The target is an HPt domain-containing protein from Flavobacteriaceae.

Target sequence: MDVVPNLDYICQLSQGDKSFIHEILQVIKKELPLEIWTYNLHLAEEDFVMAAEDVHKLKHKISILGMEKGYHLAVDHEENLIKGNVSLKLDFDEILELMLCFIEKT

Starting nanobody (VHH), numbered sequentially along the chain: EVQLVESGGGLVQPGGSLTLSCAASGFTFSSYYMAWYRQAPGKKRELVAGVTSSGITAYMDSVKGRFTISRDNAKNSVYLQMNSLRAEDTAVYYCAAFKLRLRYQGYWGQGTLVTVSS

The two are predicted to dock like this:
């Protein structure tokens, strides 16, 4: 549950309104790939300050998709990147992959 | 062994069109996310557009409605159709391939120059 993407939080926000849920999902589908491509660019250029800003944006989408443990990992990864530390990169990439897979199915 | 080769750049007048192509080899193209980035003189490289392995496209607001990204998995190629070109589109355009978890840094092409000038 907390590691896997879900609609629990979006359903709470929308009070079950299917049109509102659909609208939120369309925004995520548009924005998530763009944010990931930008993040990958900044990491490839070793621009860790900008990469941390990208993680900051991504962690809000992690939260919206109900991934509470993933959100805490994203907070730690953001802090590590500001220090030039990439030790959580592979764990964070797994979160991103789960989000992309979920959005593409939904 | 991996290659991404961009082509189609050139000089064009404002309002004109160009099609950029990127030919890929040396990896399983269909499983990679493909994107175009650009770098104008004196500026940082920026995302332009991308297409996922499943074919979902996305565009930065600066090019939305003017540029179209597409991929052809049979030809291992990705394209960028650029219409209504403006002077601010002048840049070196780079093709890139990414796959999360295994190839985090991804692969980059050499770039192709697009100049929009009267």
């Amino acid at each position: 549950m907390d590691v896997v993407p879900n609609l629990d939080y979006i359903c709470q926000l929308s009070q079950g309104d299917k049109s509102f849920i659909h609208e939120i999902l369309q925004v995520i589908k548009k924005e998530l790939p763009l944010e990931i491509w930008t993040y990958n660019l900044h990491l490839a250029e070793e621009d860790f300050v900008m990469a941390a800003e990208d993680v900051h944006k991504l962690k809000h989408k992690i939260s919206i998709l109900g991934m509470e443990k993933g959100y805490h990992l994203a907070v730690d990864h953001e802090e590590n990147l500001i220090k030039g530390n990439v030790s959580l990169k592979l764990d964070f990439d797994e979160i991103l992959e789960l989000m992309l897979c979920f959005i593409e199915k939904t | 062994e991996v290659q991404l080769v961009e082509s189609g750049g050139g000089l064009v007048q404002p309002g004109g069109s160009l099609t950029l192509s990127c030919a890929a080899s040396g990896f399983t193209f269909s499983s990679y996310y493909m994107a175009w980035y650009r770098q104008a003189p004196g500026k940082k490289r920026e995302l332009v557009a991308g297409v996922t392995s499943s074919g979902i496209t996305a565009y930065m607001d600066s090019v939305k409605g003017r540029f179209t990204i597409s991929r052809d998995n049979a030809k291992n190629s990705v394209y960028l159709q650029m219409n209504s070109l403006r002077a601010e589109d002048t840049a070196v355009y780079y093709c890139a391939a990414f796959k999360l978890r295994l190839r985090y840094q991804g692969y980059w092409g050499q770039g192709t120059l697009v100049t929009v000038s009267s």

All structures and all changes in binding described here are computed predictions, not measurements.

## Mutant 1: R101W

R101, in the binder's CDR3, lies against target D93 and E94 and forms a salt bridge with E94. When R101W is introduced into the parent sequence, predicted binding declines.

The tryptophan rests on target E94 and E97, and the salt bridge is gone. Elsewhere, binder Y33 gains a hydrogen bond to target E97, while binder A35 loses touch with target W37. A large, uncharged ring is probably a poor trade for a salt bridge on this acidic patch.

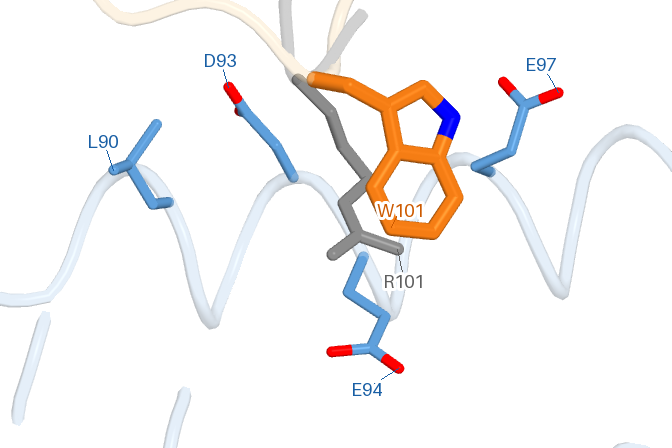
R101W beside target L90, D93, E94 and E97, with the old side chain in gray, the new one in orange and target residues in blue. Only one of the repeated predictions is pictured each time, with dashes for its possible hydrogen bonds; the text counts only contacts that most of the models share.

## Mutant 2: Y33V + T52I

Y33 in the binder's CDR1 contacts target W37 and L100, and T52 in its CDR2 also meets W37. Scoring of Y33V + T52I places its predicted binding far below that of the parent sequence.

No reliable bound structure emerges, so the new contacts are unknown. The substitutions may spoil the fit around target W37, but neither can be blamed alone.

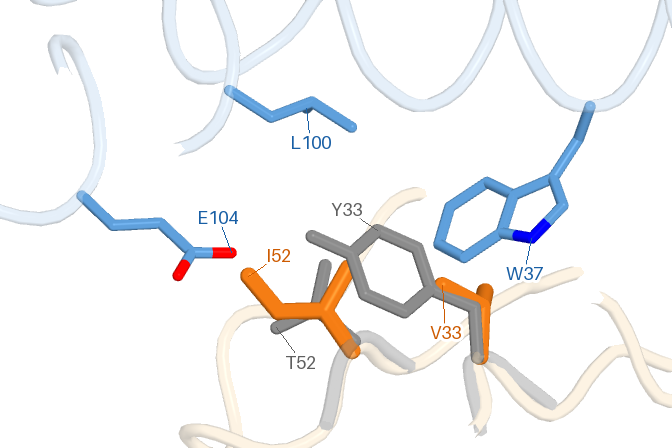
Y33V + T52I laid onto the parent's pose, with target W37, L100 and E104.

## Mutant 3: F98Q

The ring of F98, in the binder's CDR3, sits against target N40. Predicted affinity after F98Q stands far below that of the parent sequence.

The mutant cannot be placed on the target with confidence. Glutamine might seem a natural partner for asparagine, but the result suggests that the broad, rigid surface of phenylalanine matters more than matching polarity.

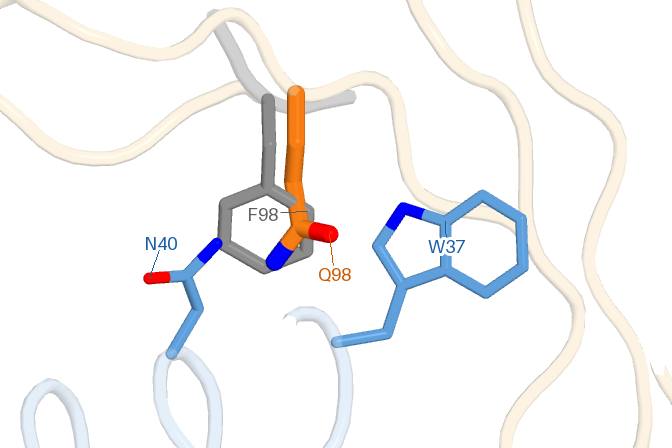
F98Q with target W37 and N40.

## Mutant 4: R101I

This mutation again replaces the binder arginine that touches target D93 and pairs with E94. The way I read the prediction, R101I is a loss for binding.

Isoleucine contacts only target E97. Binder T52 gains a hydrogen bond to target E104, but binder Y33 and A35 both come away from target W37. As with tryptophan, a bulky nonpolar group probably offers the acidic patch too little to replace the charge pair.

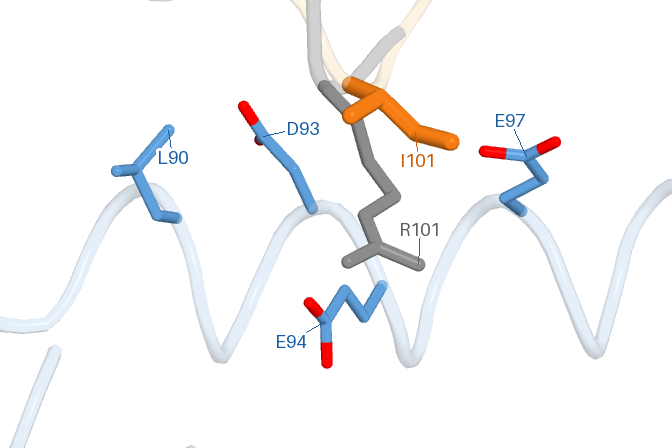
R101I with target L90, D93, E94 and E97.

## Mutant 5: Y104E

Binder Y104 belongs to CDR3 but makes no consistent contact with the target. Following Y104E, the complex is predicted to be about equally stable, and the parent sequence is kept.

The glutamate only grazes target K89, and neighbouring binder R103 now meets target L90. An opposite charge nearby apparently adds little when no salt bridge forms.

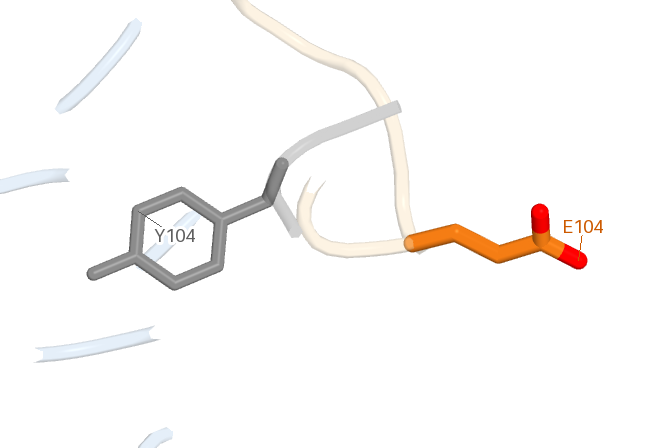
Y104E, with the old binder laid onto the new pose and no target residue close enough to draw.

## Mutant 6: G50L + Y104W

G50, in the binder's CDR2, just brushes target W37, while binder Y104 has no regular partner. Per the model, G50L + Y104W probably lowers affinity sharply.

The binding geometry is too uncertain to read. Glycine has no side chain, so one possibility is that leucine fills space needed by target W37, although the accompanying tryptophan could also contribute.

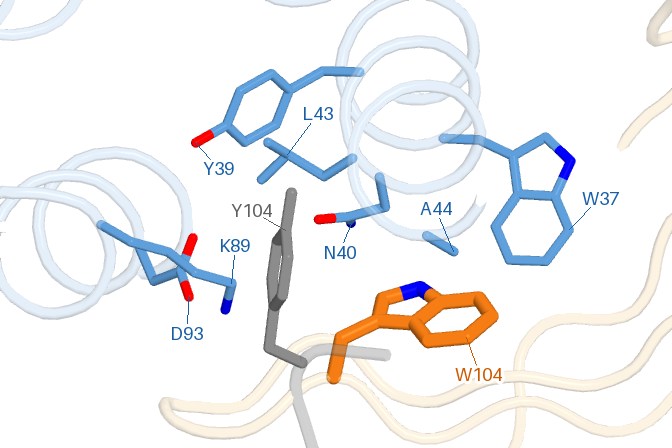
Y104W with target W37, Y39, N40, L43, A44, K89 and D93.

## Mutant 7: T52Y + L100Y

Binder T52 touches target W37, and the binder's L100, in CDR3, lies on target L96 and E97. When T52Y + L100Y is introduced into the parent sequence, predicted binding declines steeply.

Binder Y52 reaches target P33, W37, L100 and E104. Binder Y100 meets target I36, E97 and L100 and hydrogen bonds to N40. However, binder S54 loses its hydrogen bond to target E104, and binder A35 leaves target W37. The larger rings may disturb the existing fit: touching more of a target need not mean suiting it better.

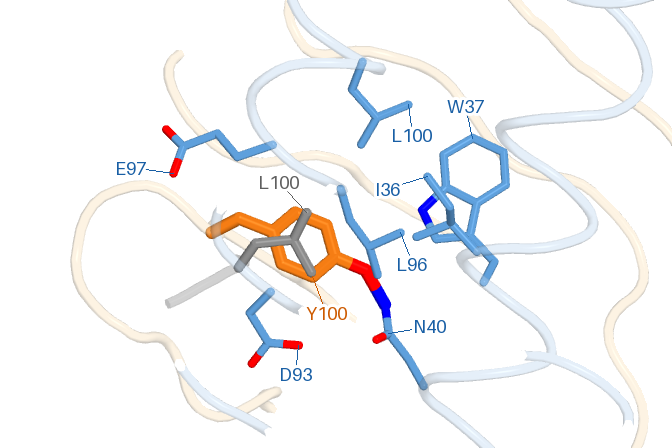
Binder L100Y with target I36, W37, N40, D93, L96, E97 and L100.

## Mutant 8: G50W + Y104T

Binder G50 lies at the edge of contact with target W37, and binder Y104 has no lasting hold on the target. Scoring of G50W + Y104T puts its computed affinity far below that of the parent sequence.

There is no trustworthy pose to inspect. Both mutants that enlarge binder position 50 fare badly, whereas Y104E alone is tolerated. This points to crowding near target W37, though no mutant changes G50 by itself.

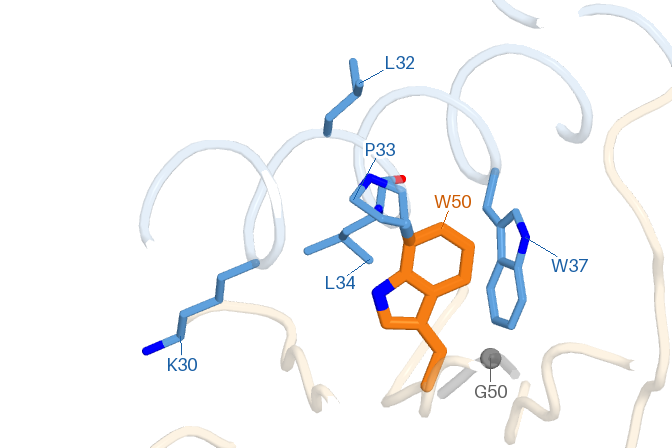
G50W with target K30, L32, P33, L34 and W37.

## Mutant 9: Y59L + F98S

Y59 in the binder's CDR2 lightly touches target L34, and binder F98 rests on target N40. Modelled affinity after Y59L + F98S stands far below that of the parent sequence.

Binder L59 finds no steady partner, and S98 gives up target N40, merely skimming target W37. Together with F98Q, this makes loss of the aromatic ring the likelier cause, without excluding a cost from Y59L.

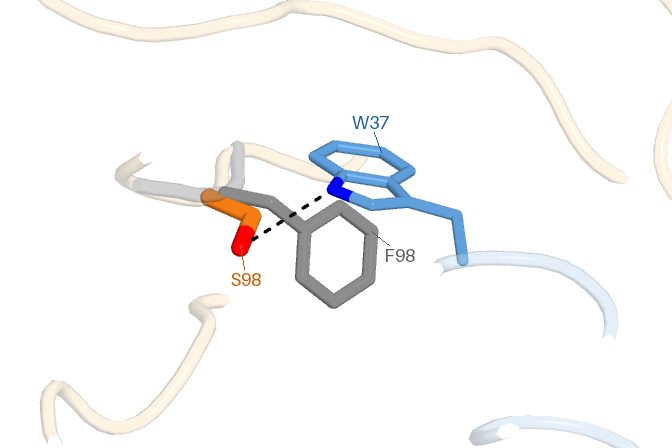
F98S with target W37, the old binder laid onto the new pose.

## Mutant 10: M34Y + R101G

M34 in the binder's CDR1 has only glancing contact with target W37, while binder R101 lies on target D93 and forms the salt bridge to E94. As I see the prediction, M34Y + R101G is a gain for binding, and this mutant becomes the parent sequence.

Binder Y34 has no consistent target contact, but the backbone of G101 hydrogen bonds to target D93. Binder A58 gains contact with target W37 as binder A35 loses it, and binder W108 reaches target A44. Unlike tryptophan or isoleucine, glycine may let the loop bring its backbone close enough to compensate for the lost salt bridge. An indirect contribution from M34Y remains possible.

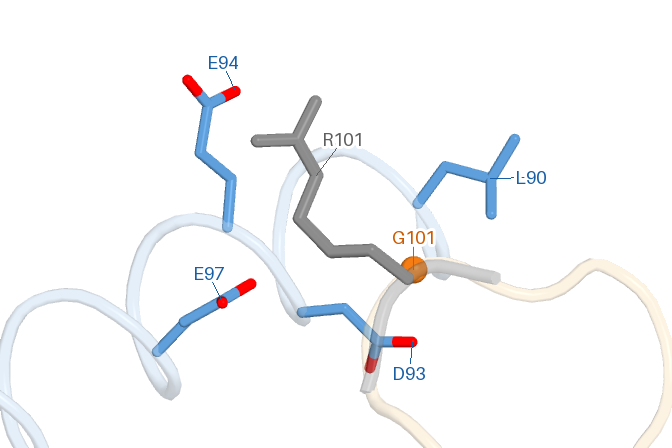
R101G with target L90, D93, E94 and E97.

## Mutant 11: Y33D + Q105S

In the new parent, binder Y33 contacts target L100, and Q105 in the binder's CDR3 lies against target L43, A44 and K89. Following Y33D + Q105S, the complex is predicted to be more stable, so both mutations are carried forward.

The aspartate hydrogen bonds to target W37, while the serine keeps target L43 and A44 but lets go of K89. Either the direct link to W37 or an easier fit for the smaller serine could explain the gain.

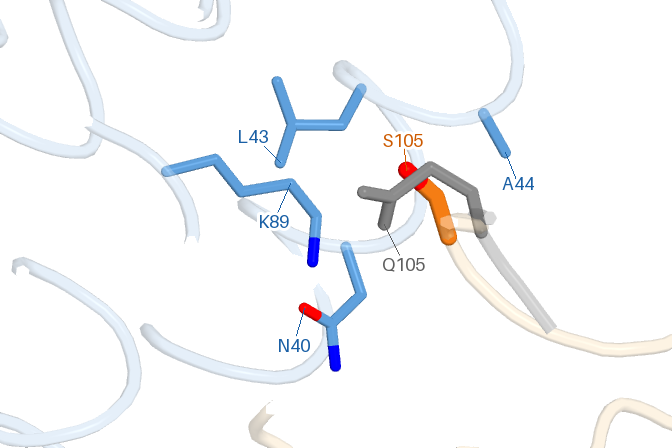
Q105S with target N40, L43, A44 and K89.

## Mutant 12: D33M

Binder D33 now engages target W37 through a hydrogen bond. Per the model, D33M probably boosts affinity, and it joins the parent sequence.

Methionine gives up that bond and nestles against the tryptophan. Its flexible, sulfur-containing side chain suits an aromatic surface, and it likely avoids the cost of stripping water from a charged group. As the only mutation here, it can take the credit.

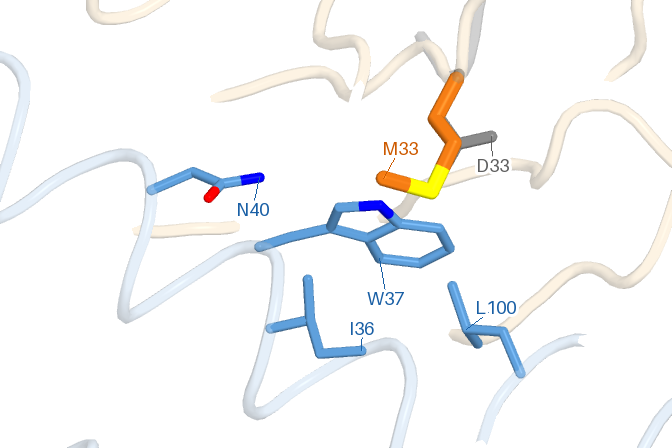
D33M with target I36, W37, N40 and L100.

## Mutant 13: L100E + L102Q

In the binder's CDR3, L100 contacts target D93, L96 and E97, and L102 makes a backbone hydrogen bond to target K89. When L100E + L102Q is introduced into the parent sequence, predicted binding declines.

Binder Q102 preserves the backbone bond, but E100 loses target L96 and sits near the like charge of target E94. Binder G101 also loses its bond to target D93, and binder R103 leaves target L90, although binder Y104 now reaches target L43 and K89. Repulsion at the acidic patch is a plausible cause, though the mutations are not tested separately.

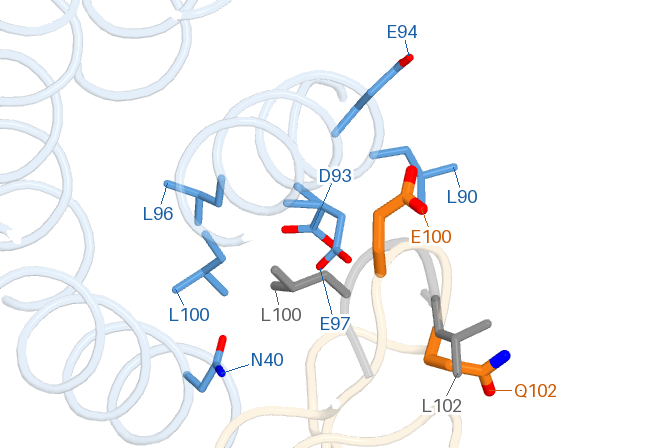
L100E + L102Q with target N40, L90, D93, E94, L96, E97 and L100.

## Mutant 14: L102V + R103S

Binder L102 holds target K89 through its backbone, and its CDR3 neighbour R103 leans on target L90. Scoring of L102V + R103S places its predicted binding about level with the parent sequence, which is retained.

Valine maintains the hydrogen bond, as one might expect of a backbone interaction. Serine scarcely reaches target K89 and L90, suggesting that the arginine's contact contributes little.

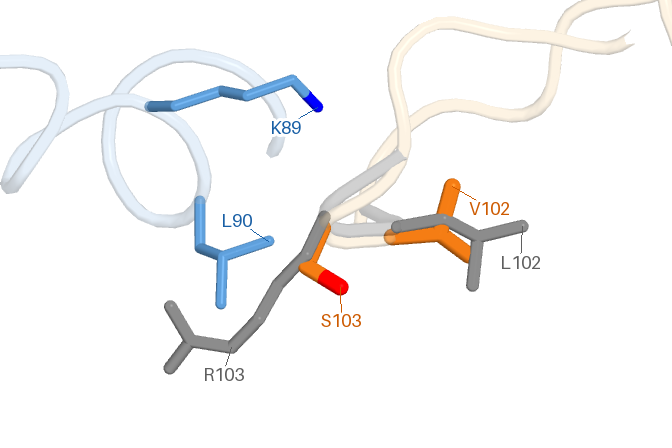
L102V + R103S with target K89 and L90.

## Mutant 15: R103I

Here binder R103, which rests against target L90, changes alone. Computed affinity after R103I stands roughly level with that of the parent sequence, and the mutation is not kept.

Isoleucine contacts the same leucine. A hydrophobic match brings no evident benefit, perhaps because this spot stays largely exposed to water.

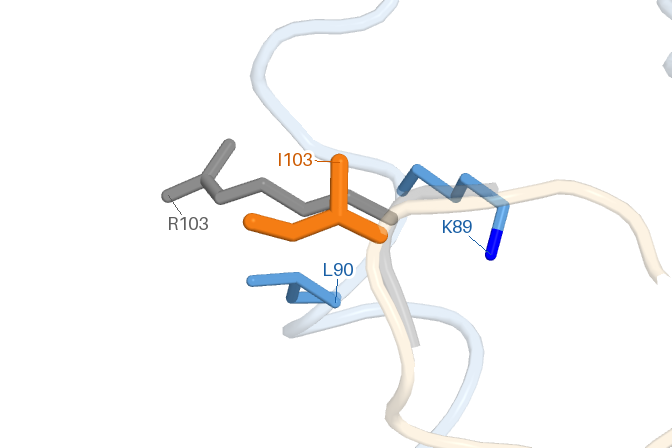
R103I with target K89 and L90.

## Mutant 16: M33G + S105P

Binder M33 lies against target W37, and binder S105 against target A44. On my reading of the prediction, M33G + S105P is a loss for binding.

Glycine makes no steady target contact. Proline touches target L43 and A44, while binder R103 slips off target L90. Removing the methionine probably leaves target W37 less well covered, but proline could also constrain CDR3 unfavorably.

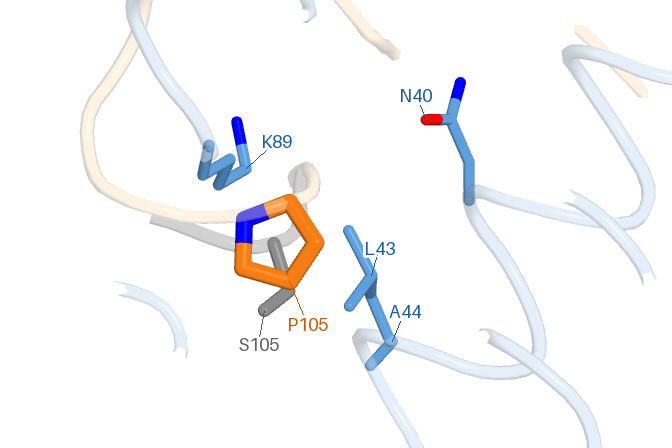
S105P with target N40, L43, A44 and K89.

## What the predictions favor

The best design of the series is mutant 12, which carries Y33M + M34Y + R101G + Q105S relative to the start. It is predicted to bind far better than the starting nanobody, and its interface is modelled with confidence.

Its sequence: EVQLVESGGGLVQPGGSLTLSCAASGFTFSSYMYAWYRQAPGKKRELVAGVTSSGITAYMDSVKGRFTISRDNAKNSVYLQMNSLRAEDTAVYYCAAFKLGLRYSGYWGQGTLVTVSS

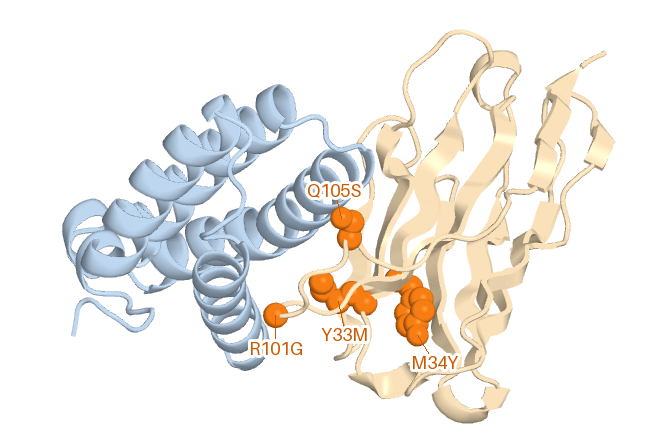
The whole final complex, with the target in pale blue, the binder in pale orange and side chains that differ from the start as orange spheres.

The predictions favor a close, largely nonpolar fit around target L34, W37 and L41. Binder M33, A35, T52 and A58 supply it together with framework residues including Y37, L47, M60 and W108. Methionine is preferred over aspartate at binder position 33, the aromatic F98 is worth keeping against target N40, and G50 probably needs to stay small.

Polar contacts complete the modelled interface. Binder S54 hydrogen bonds to target E104, and binder K44 and D61 pair with target D47 and K30, respectively, although no mutant tests these positions. In CDR3, the favored combination is leucine at 100, glycine at 101 and serine at 105, with the backbones of 101 and 102 bonding to target D93 and K89. Binder positions 102 to 104 appear to tolerate some change of side chain.

The predictions argue against polar replacements for binder F98 and bulky nonpolar residues at 101. With less certainty, because the evidence comes from paired mutations, they also discourage large side chains at binder positions 50 and 52, and tyrosine or a negative charge at 100.